Student: The target is a CueP family metal-binding protein from Corynebacterium, with this sequence: MKLRVASSVLLMATALFTSACSSTANGLAAFDGRSAEEIIEELDQTPVTERATTFRASIHADELILSDQSEQISIEMPADKFYVSVAPYTSQTHDCFYHSLTTCTGELSNAPITVTIISDSGDTIIDKSTTTFDNGFIGMWLPRNLHGTLTIEYEGLTATQPISTDSDAPTCITTTRLF

The starting nanobody, numbered sequentially along its chain, is: QVQLVESGGGLVQAGGSLRLSCAASGLTSGIYTLAWFRRAPGKEREFVAAILDDDGSPYYADSVKGRFTISRDHAKNTVSLQMNSLRPEDTAVYYCAARKNFGGPFSYNPDEYAYWGQGTRVTVSA

Modelled complex:
């Protein structure tokens, strides 16, 4: 908020202080008081054609970063789990390291898949049939500091690769090619 | 404090290649645009290439498309510019720059970038 001498009856731009402040005028105010899990669940599953264009949301190992034209805020990720998004593909992919809830798009939207994650110690972490989101990703909450093997099956094709959830691991995996 | 340090400049013959690197420190939190600009003798700074740090999307000036490649190494906190098929008109001081990406479109305007390196000189001989 900027103060103006004499002729300032209105503070411009990013915030107005009123007791009845309307959050509907500020895109990031809609996230006040919401947990990272709640926001990620909503945004990662939003259809691509309905995704917001007025802000960006980036998933890092320990924070969810939200940004619009005037500010950037950080919401703490849960201490005990790591969110990773995987876009399996057959022919086309892109590079990414941090998953963008508002811009990342994978090849296989709304695709029925089987996902298996087995830890290096042999524990089954994930073993399920599910459907990729409209954005072509499947998002998963995993234990932190996991080292294991990801396997995805789709229409008789299979991909297998290492996966980790260390503090420096990518939250976006686009290397999962189905054969 | 954000610090950007360029390296890899030098003298090269036309048709040759150089790889520039920018070590970026202090970019610990946030979504950033990382960019290369250049200033030829007697000219203003002009945009060369950028990469968005949220989804990895690259952008290029028309004059360098197909010849230059920008890339980001998150483990080393570097941004690089691979310059192939160099021409005498690519002779310039090349600057690494950064701005926080506040949800707006990428910017070609150097005045919108808050952080700048000292530059590395590239000379392309005929």

Tutor: Every structure and every change in binding here is a prediction, not a measurement.

Student: What does I31T, in the binder's CDR1, do?

Tutor: Predicted binding is reduced. Ile31 rests against the target's strand residues Ser58 and Ile65, and its backbone hydrogen-bonds to target Gln72. The threonine variant cannot be placed reliably, perhaps because a smaller, more polar side chain covers that patch poorly.

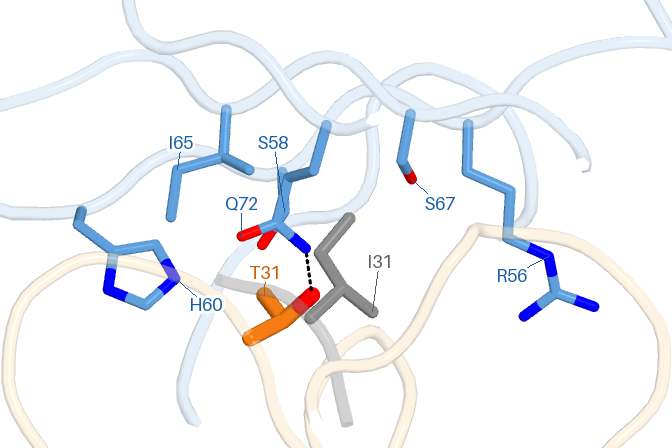
I31T near target Ser58, Ile65 and Gln72, with the old side chain gray, the new one orange and target residues blue. Only one of the repeated predictions is pictured each time, with dashes for its possible hydrogen bonds; the text follows the consensus of the predictions, so the two can differ.

Student: And S29D, in the same loop?

Tutor: It ranks worse. Ser29 hydrogen-bonds to target Glu63, and aspartate would bring a negative charge up to that acid. Repulsion is a reasonable inference, though the variant's own contacts are uncertain.

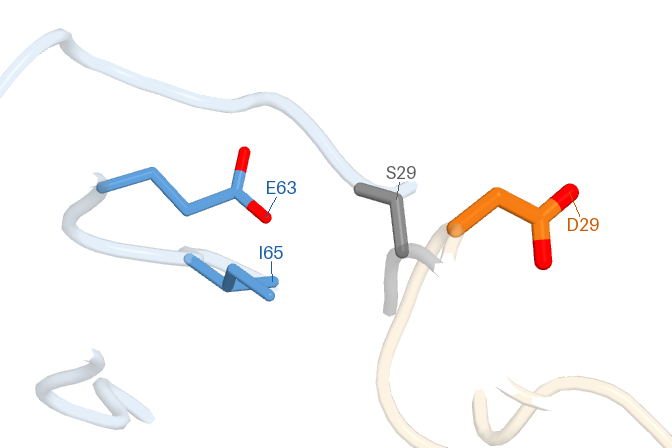
S29D with target Glu63 and Ile65.

Student: How about N101S with F106E, both in CDR3?

Tutor: Computed binding goes up, and this becomes the parent sequence on which further mutations are made. Ser101 keeps the backbone hydrogen bonds that Asn101 makes to target Ser67 and Gln72, while neither residue at binder position 106 touches the target consistently. The contacts don't explain the gain, and neither mutation can be credited alone.

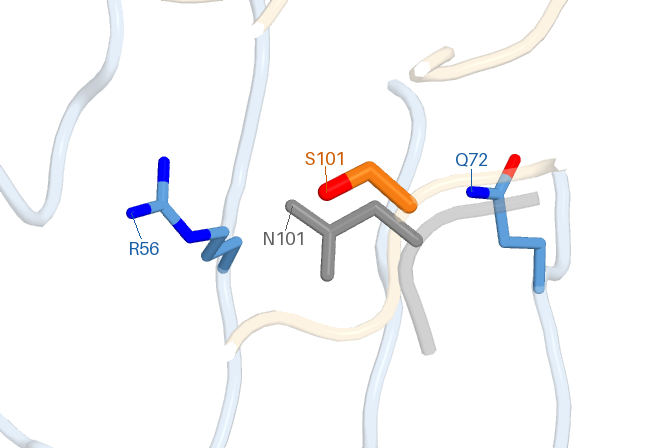
N101S with target Arg56 and Gln72.

Student: What happens with D54N in CDR2 plus F102W in CDR3?

Tutor: That variant ranks far worse than the parent sequence. Binder Asp54 forms a salt bridge with target Arg56, and binder Phe102 lies along the target from Asp68 to Gln72. Asparagine removes the charge and tryptophan enlarges the ring. Either could be why no dependable complex emerges.

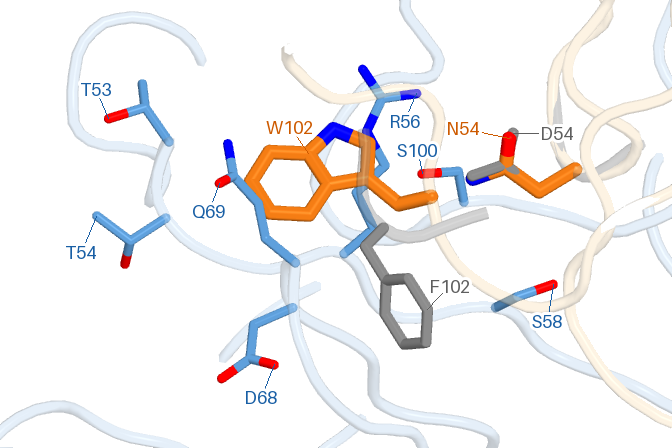
D54N and F102W with target Arg56, Ser58, Asp68 and Gln69.

Student: And D54Y alone?

Tutor: Computed binding goes down sharply, and the binder's placement becomes uncertain. Tyrosine cannot replace the salt bridge to target Arg56, and its ring may be too large for the space aspartate occupies.

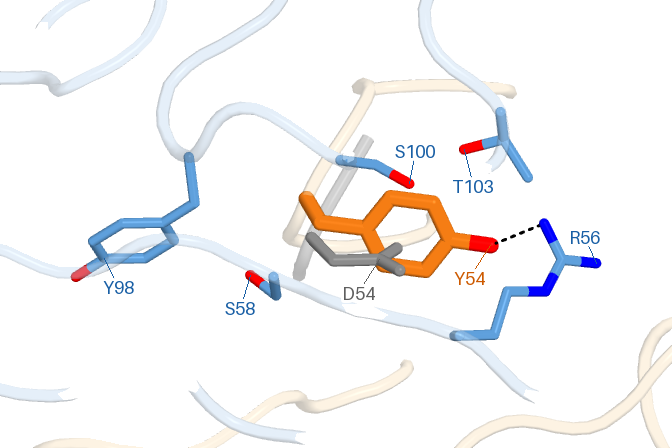
D54Y with target Arg56, Ser58 and Tyr98.

Student: What about replacing glycines in CDR1 and CDR3, with G30F and G103L?

Tutor: The pair is inferior by the score. Both glycines only graze the target. Phe30 now leans on target Gln72, while Leu103 meets target Thr54, Asp68 and Gln69 and makes a backbone hydrogen bond with Asp68. However, binder Lys100 loses its packing on target Gln72, and binder Ser101 its bond to target Ser67. The added bulk may displace useful neighbors.

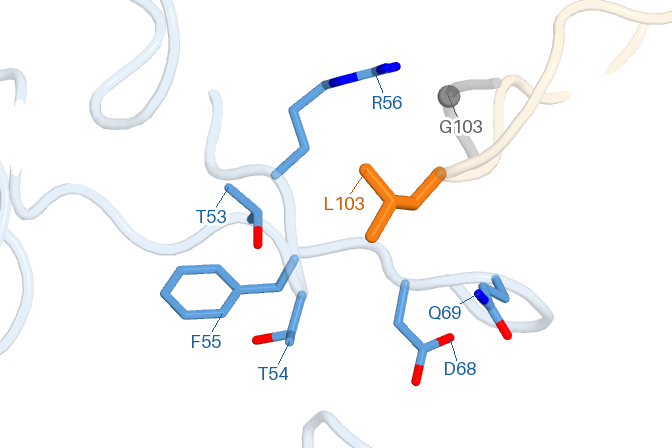
G103L with target Thr54, Asp68 and Gln69.

Student: How does L52F, in CDR2, fare?

Tutor: Predicted binding is improved, so it joins the parent sequence. Leu52 hardly reaches target Arg56, whereas Phe52 packs against it, plausibly because an aromatic face suits arginine's flat, charged end. Nearby, binder Asp54 gains a hydrogen bond to target Ser58 and packing against target Ser58 and Tyr98.

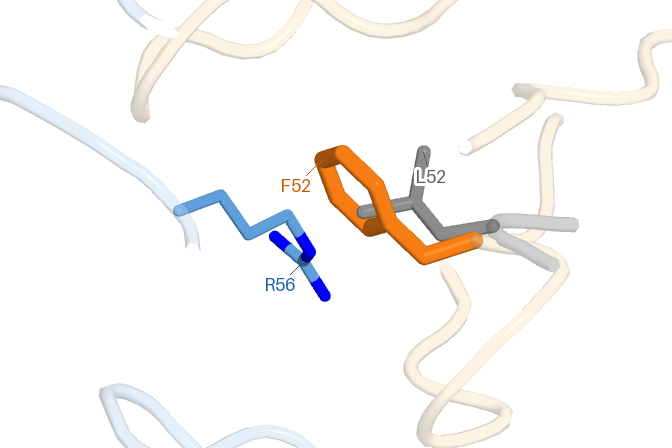
L52F with target Arg56.

Student: What if that position changes again, as F52D, together with S101A?

Tutor: This is superior by the score and becomes the parent sequence. Asp52 trades packing on target Arg56 for a salt bridge to it. Ala101 gives up the backbone bonds to target Ser67 and Gln72, but neighboring Phe102 gains contact with target Phe55, Arg56 and Ser67. Charge pairing, a better seated ring, or both could be responsible.

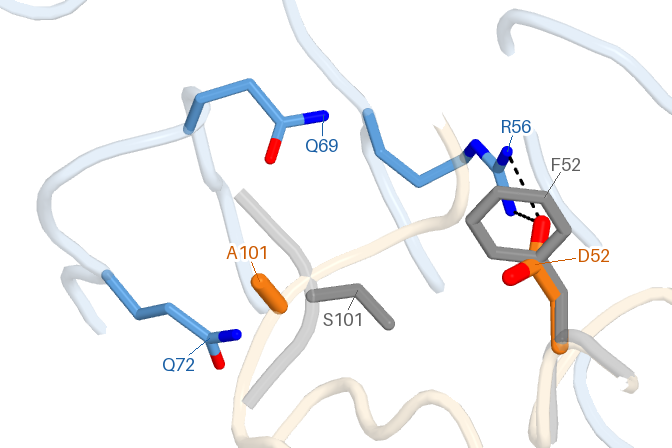
F52D and S101A with target Arg56, Gln69 and Gln72.

Student: What does D54L with F102W give?

Tutor: Predicted binding is greatly reduced. In the parent sequence, Asp54 pairs with target Arg56, sits against target Ser58 and Tyr98, and bonds through its backbone to the backbones of target Phe97 and Tyr98. Leucine has no charge to offer, and tryptophan may not fit where binder Phe102 now sits. The variant has no trustworthy structure, and the two effects can't be separated.

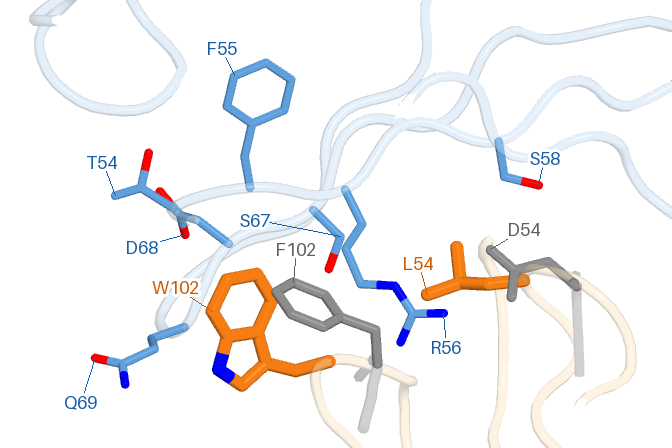
D54L and F102W with target Phe55, Arg56, Ser58 and Gln69.

Student: And D54F by itself?

Tutor: It ranks far worse, with no settled arrangement on the target. As with tyrosine, a bulky neutral ring replaces the small acid facing target Arg56. The shared outcome suggests that the trouble lies in size and lost charge more than in tyrosine's hydroxyl.

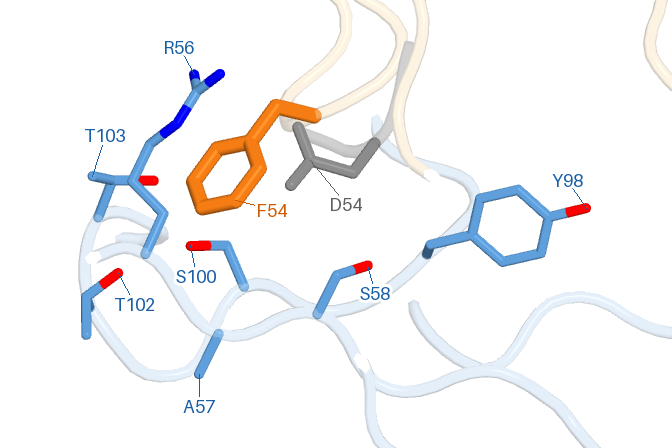
D54F with target Arg56, Ser58 and Tyr98.

Student: What about D54E with A101L?

Tutor: Computed binding goes down. Glu54 keeps the salt bridge to target Arg56 and adds a hydrogen bond to target Ser100, but the backbone bonds with target Phe97 and Tyr98 disappear. Binder Leu101 touches target Gln69, while binder Ile31 and Phe102 lose packing on target Arg56 and Phe55, respectively. The longer acid may shift CDR2, although the leucine could also account for the decline.

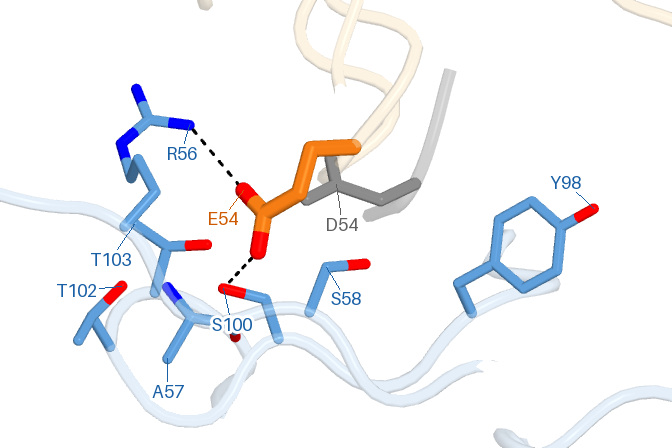
D54E with target Arg56, Ser58, Tyr98 and Ser100.

Student: How does I31E do alongside Y59E in CDR2?

Tutor: It is far inferior by the score, and the complex can't be modelled with confidence. Ile31 now packs against target Arg56 as well as Ser58 and Ile65, whereas binder Tyr59 only brushes Arg56. Putting a charge in the isoleucine's packed position seems the likelier cause, but this variant doesn't isolate it.

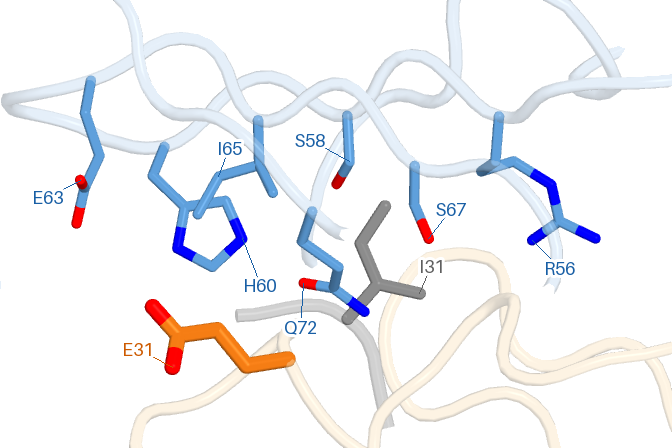
I31E, with the variant laid onto the parent sequence's pose, near target Arg56, Ser58 and Ile65.

Student: And I31E with K100Q in CDR3?

Tutor: Computed binding goes down steeply here too, leaving the contacts uncertain. Besides Ile31, this removes Lys100, which lies against target Gln72. Both Glu31 variants carry another mutation, but together with I31T they suggest that the position favors a hydrophobic side chain.

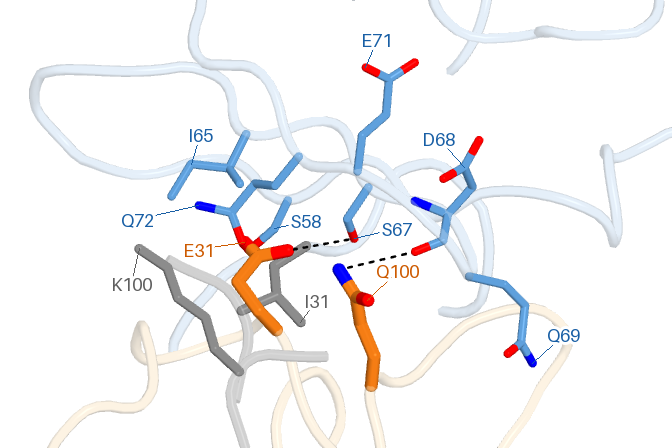
I31E and K100Q with target Ser58, Ile65 and Gln72.

Student: What does D54A do alone?

Tutor: It ranks worse. Alanine makes only glancing contact, so this position loses its salt bridge and backbone bonds. Binder Asp52 and Asp55 also lose their salt bridges to target Arg56, and binder Ile31 its packing there, although Asp55 gains packing on target Thr103. Asp54 therefore seems to organize its neighbors around the arginine. The penalty is milder than for the aromatic rings, perhaps because alanine adds no bulk.

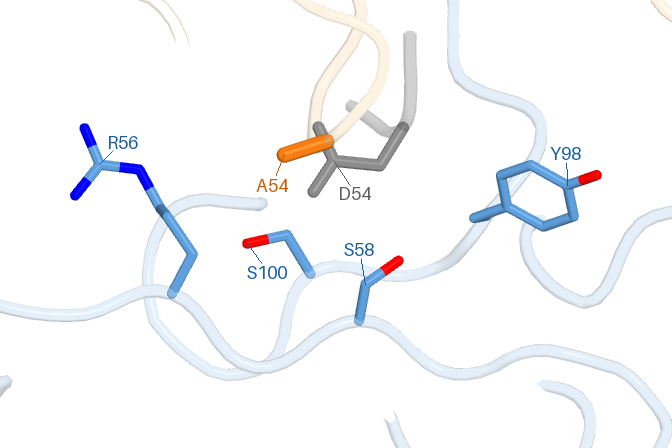
D54A with target Arg56, Ser58, Tyr98 and Ser100.

Student: And A101T?

Tutor: Predicted binding is reduced, even though Thr101 restores the backbone hydrogen bonds to target Ser67 and Gln72 seen with asparagine and serine. The contacts don't account for the loss, and extra hydrogen bonds are no guarantee of a better rank.

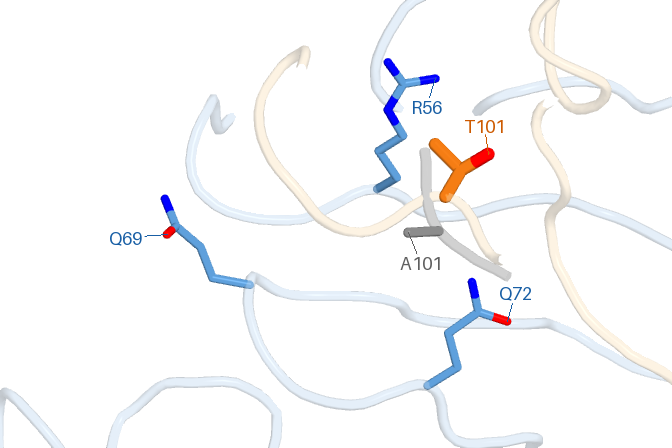
A101T with target Arg56, Gln69 and Gln72.

Student: What happens one residue along, with F102T?

Tutor: The variant ranks far worse. Phe102 spans target Phe55, Arg56, Ser67, Asp68 and Gln69, with a backbone hydrogen bond to Gln69. Threonine retains only the packing on Asp68 and Gln69. Binder Ala101 gains a backbone bond to target Ser67, but binder Asp54 comes away from target Ser58 and Tyr98. The ring probably fills a space that threonine is too small to cover.

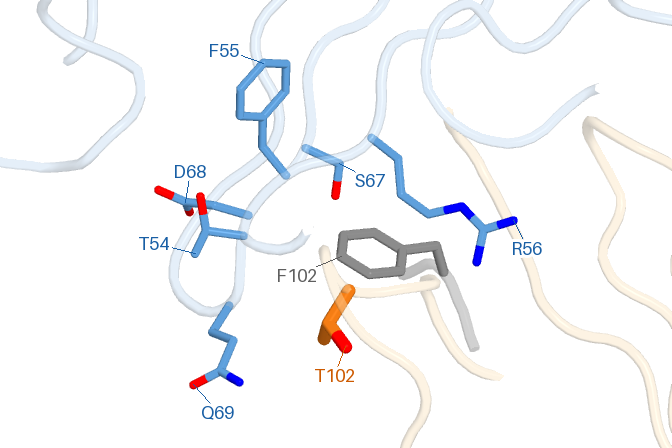
F102T with target Phe55, Arg56, Ser67, Asp68 and Gln69.

Student: And F102T combined with G30Q?

Tutor: Predicted binding is again greatly reduced from the parent sequence. Thr102 packs only against target Gln69, and binder Gln30 meets target Gln72 as binder Lys100 leaves it. Binder Asp52 gains packing on target Arg56, and binder Ala101 a backbone bond to target Ser67, but these apparently can't make up for the missing ring.

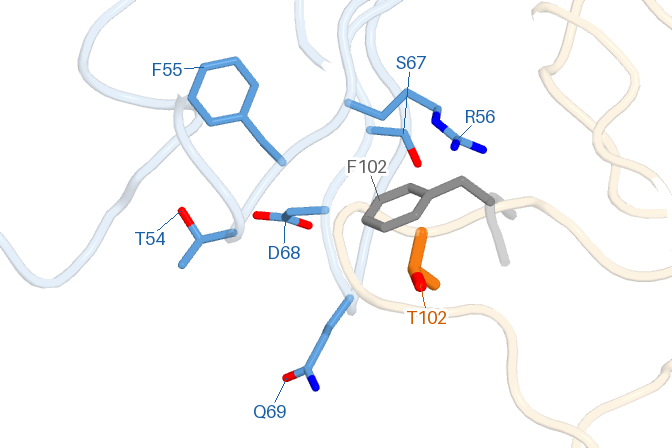
F102T, in the variant that also carries G30Q, with target Phe55, Arg56 and Gln69.

Student: How about D54L with A101G?

Tutor: It is much inferior by the score. Leu54 sits against target Arg56, Ser58 and Ser100, without aspartate's salt bridge or backbone bonds. Binder Asp55 exchanges its hydrogen bond to target Thr103 for packing, and binder Ile31 gains contact with target Ser67. Gly101 scarcely touches the target and may loosen CDR3, but the result fits the decline in every other variant that replaces Asp54.

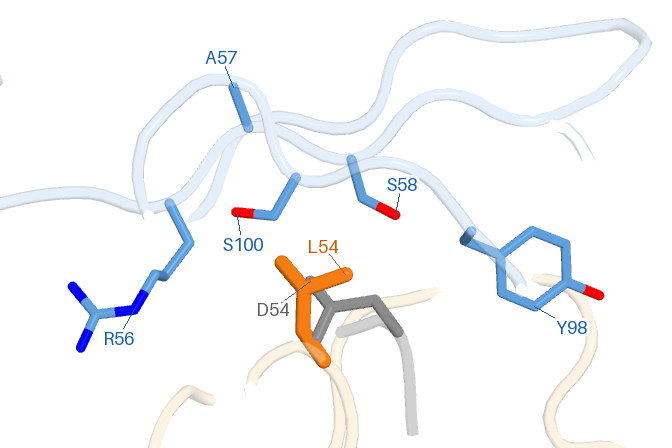
D54L with target Arg56, Ser58, Tyr98 and Ser100.

Student: Which variant ranks best overall?

Tutor: The one produced by F52D and S101A. It differs from the start by L52D, N101A and F106E, ranks far better, and has a confidently predicted interface. Its sequence is: QVQLVESGGGLVQAGGSLRLSCAASGLTSGIYTLAWFRRAPGKEREFVAAIDDDDGSPYYADSVKGRFTISRDHAKNTVSLQMNSLRPEDTAVYYCAARKAFGGPESYNPDEYAYWGQGTRVTVSA

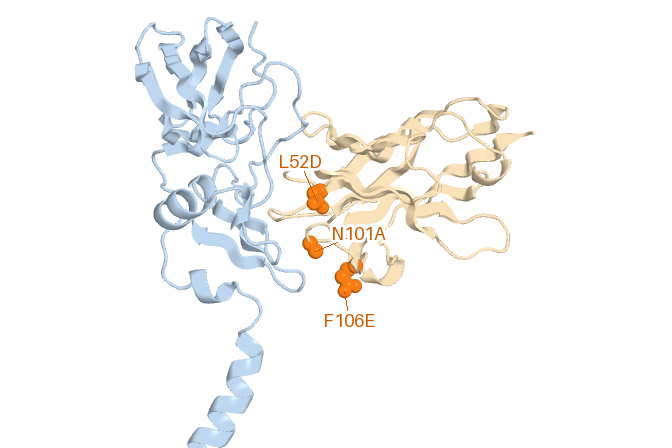
The whole final complex, with the target pale blue, the binder pale orange and the side chains that differ from the start as orange spheres.

Student: So what does this target want from a binder?

Tutor: The predictions favor short acids in CDR2 around target Arg56, at binder positions 52, 54 and 55. Asp54 has the strongest support, combining a salt bridge with backbone bonds to the target loop at Phe97 and Tyr98. At position 52, phenylalanine ranks above leucine, and aspartate ranks higher still when it comes with Ala101.

They also favor hydrophobic packing from binder Ile31, over target Ser58 and Ile65, and from binder Phe102, between target Arg56 and Gln69. Binder position 29 does better with serine than aspartate opposite target Glu63, and position 101 with alanine than threonine. Glu106 is carried along, but its own contribution is unknown.

The predictions argue against replacing Asp54, especially with a bulky neutral residue, making position 31 polar or charged, shrinking Phe102 to threonine, or enlarging Gly30 and Gly103 together.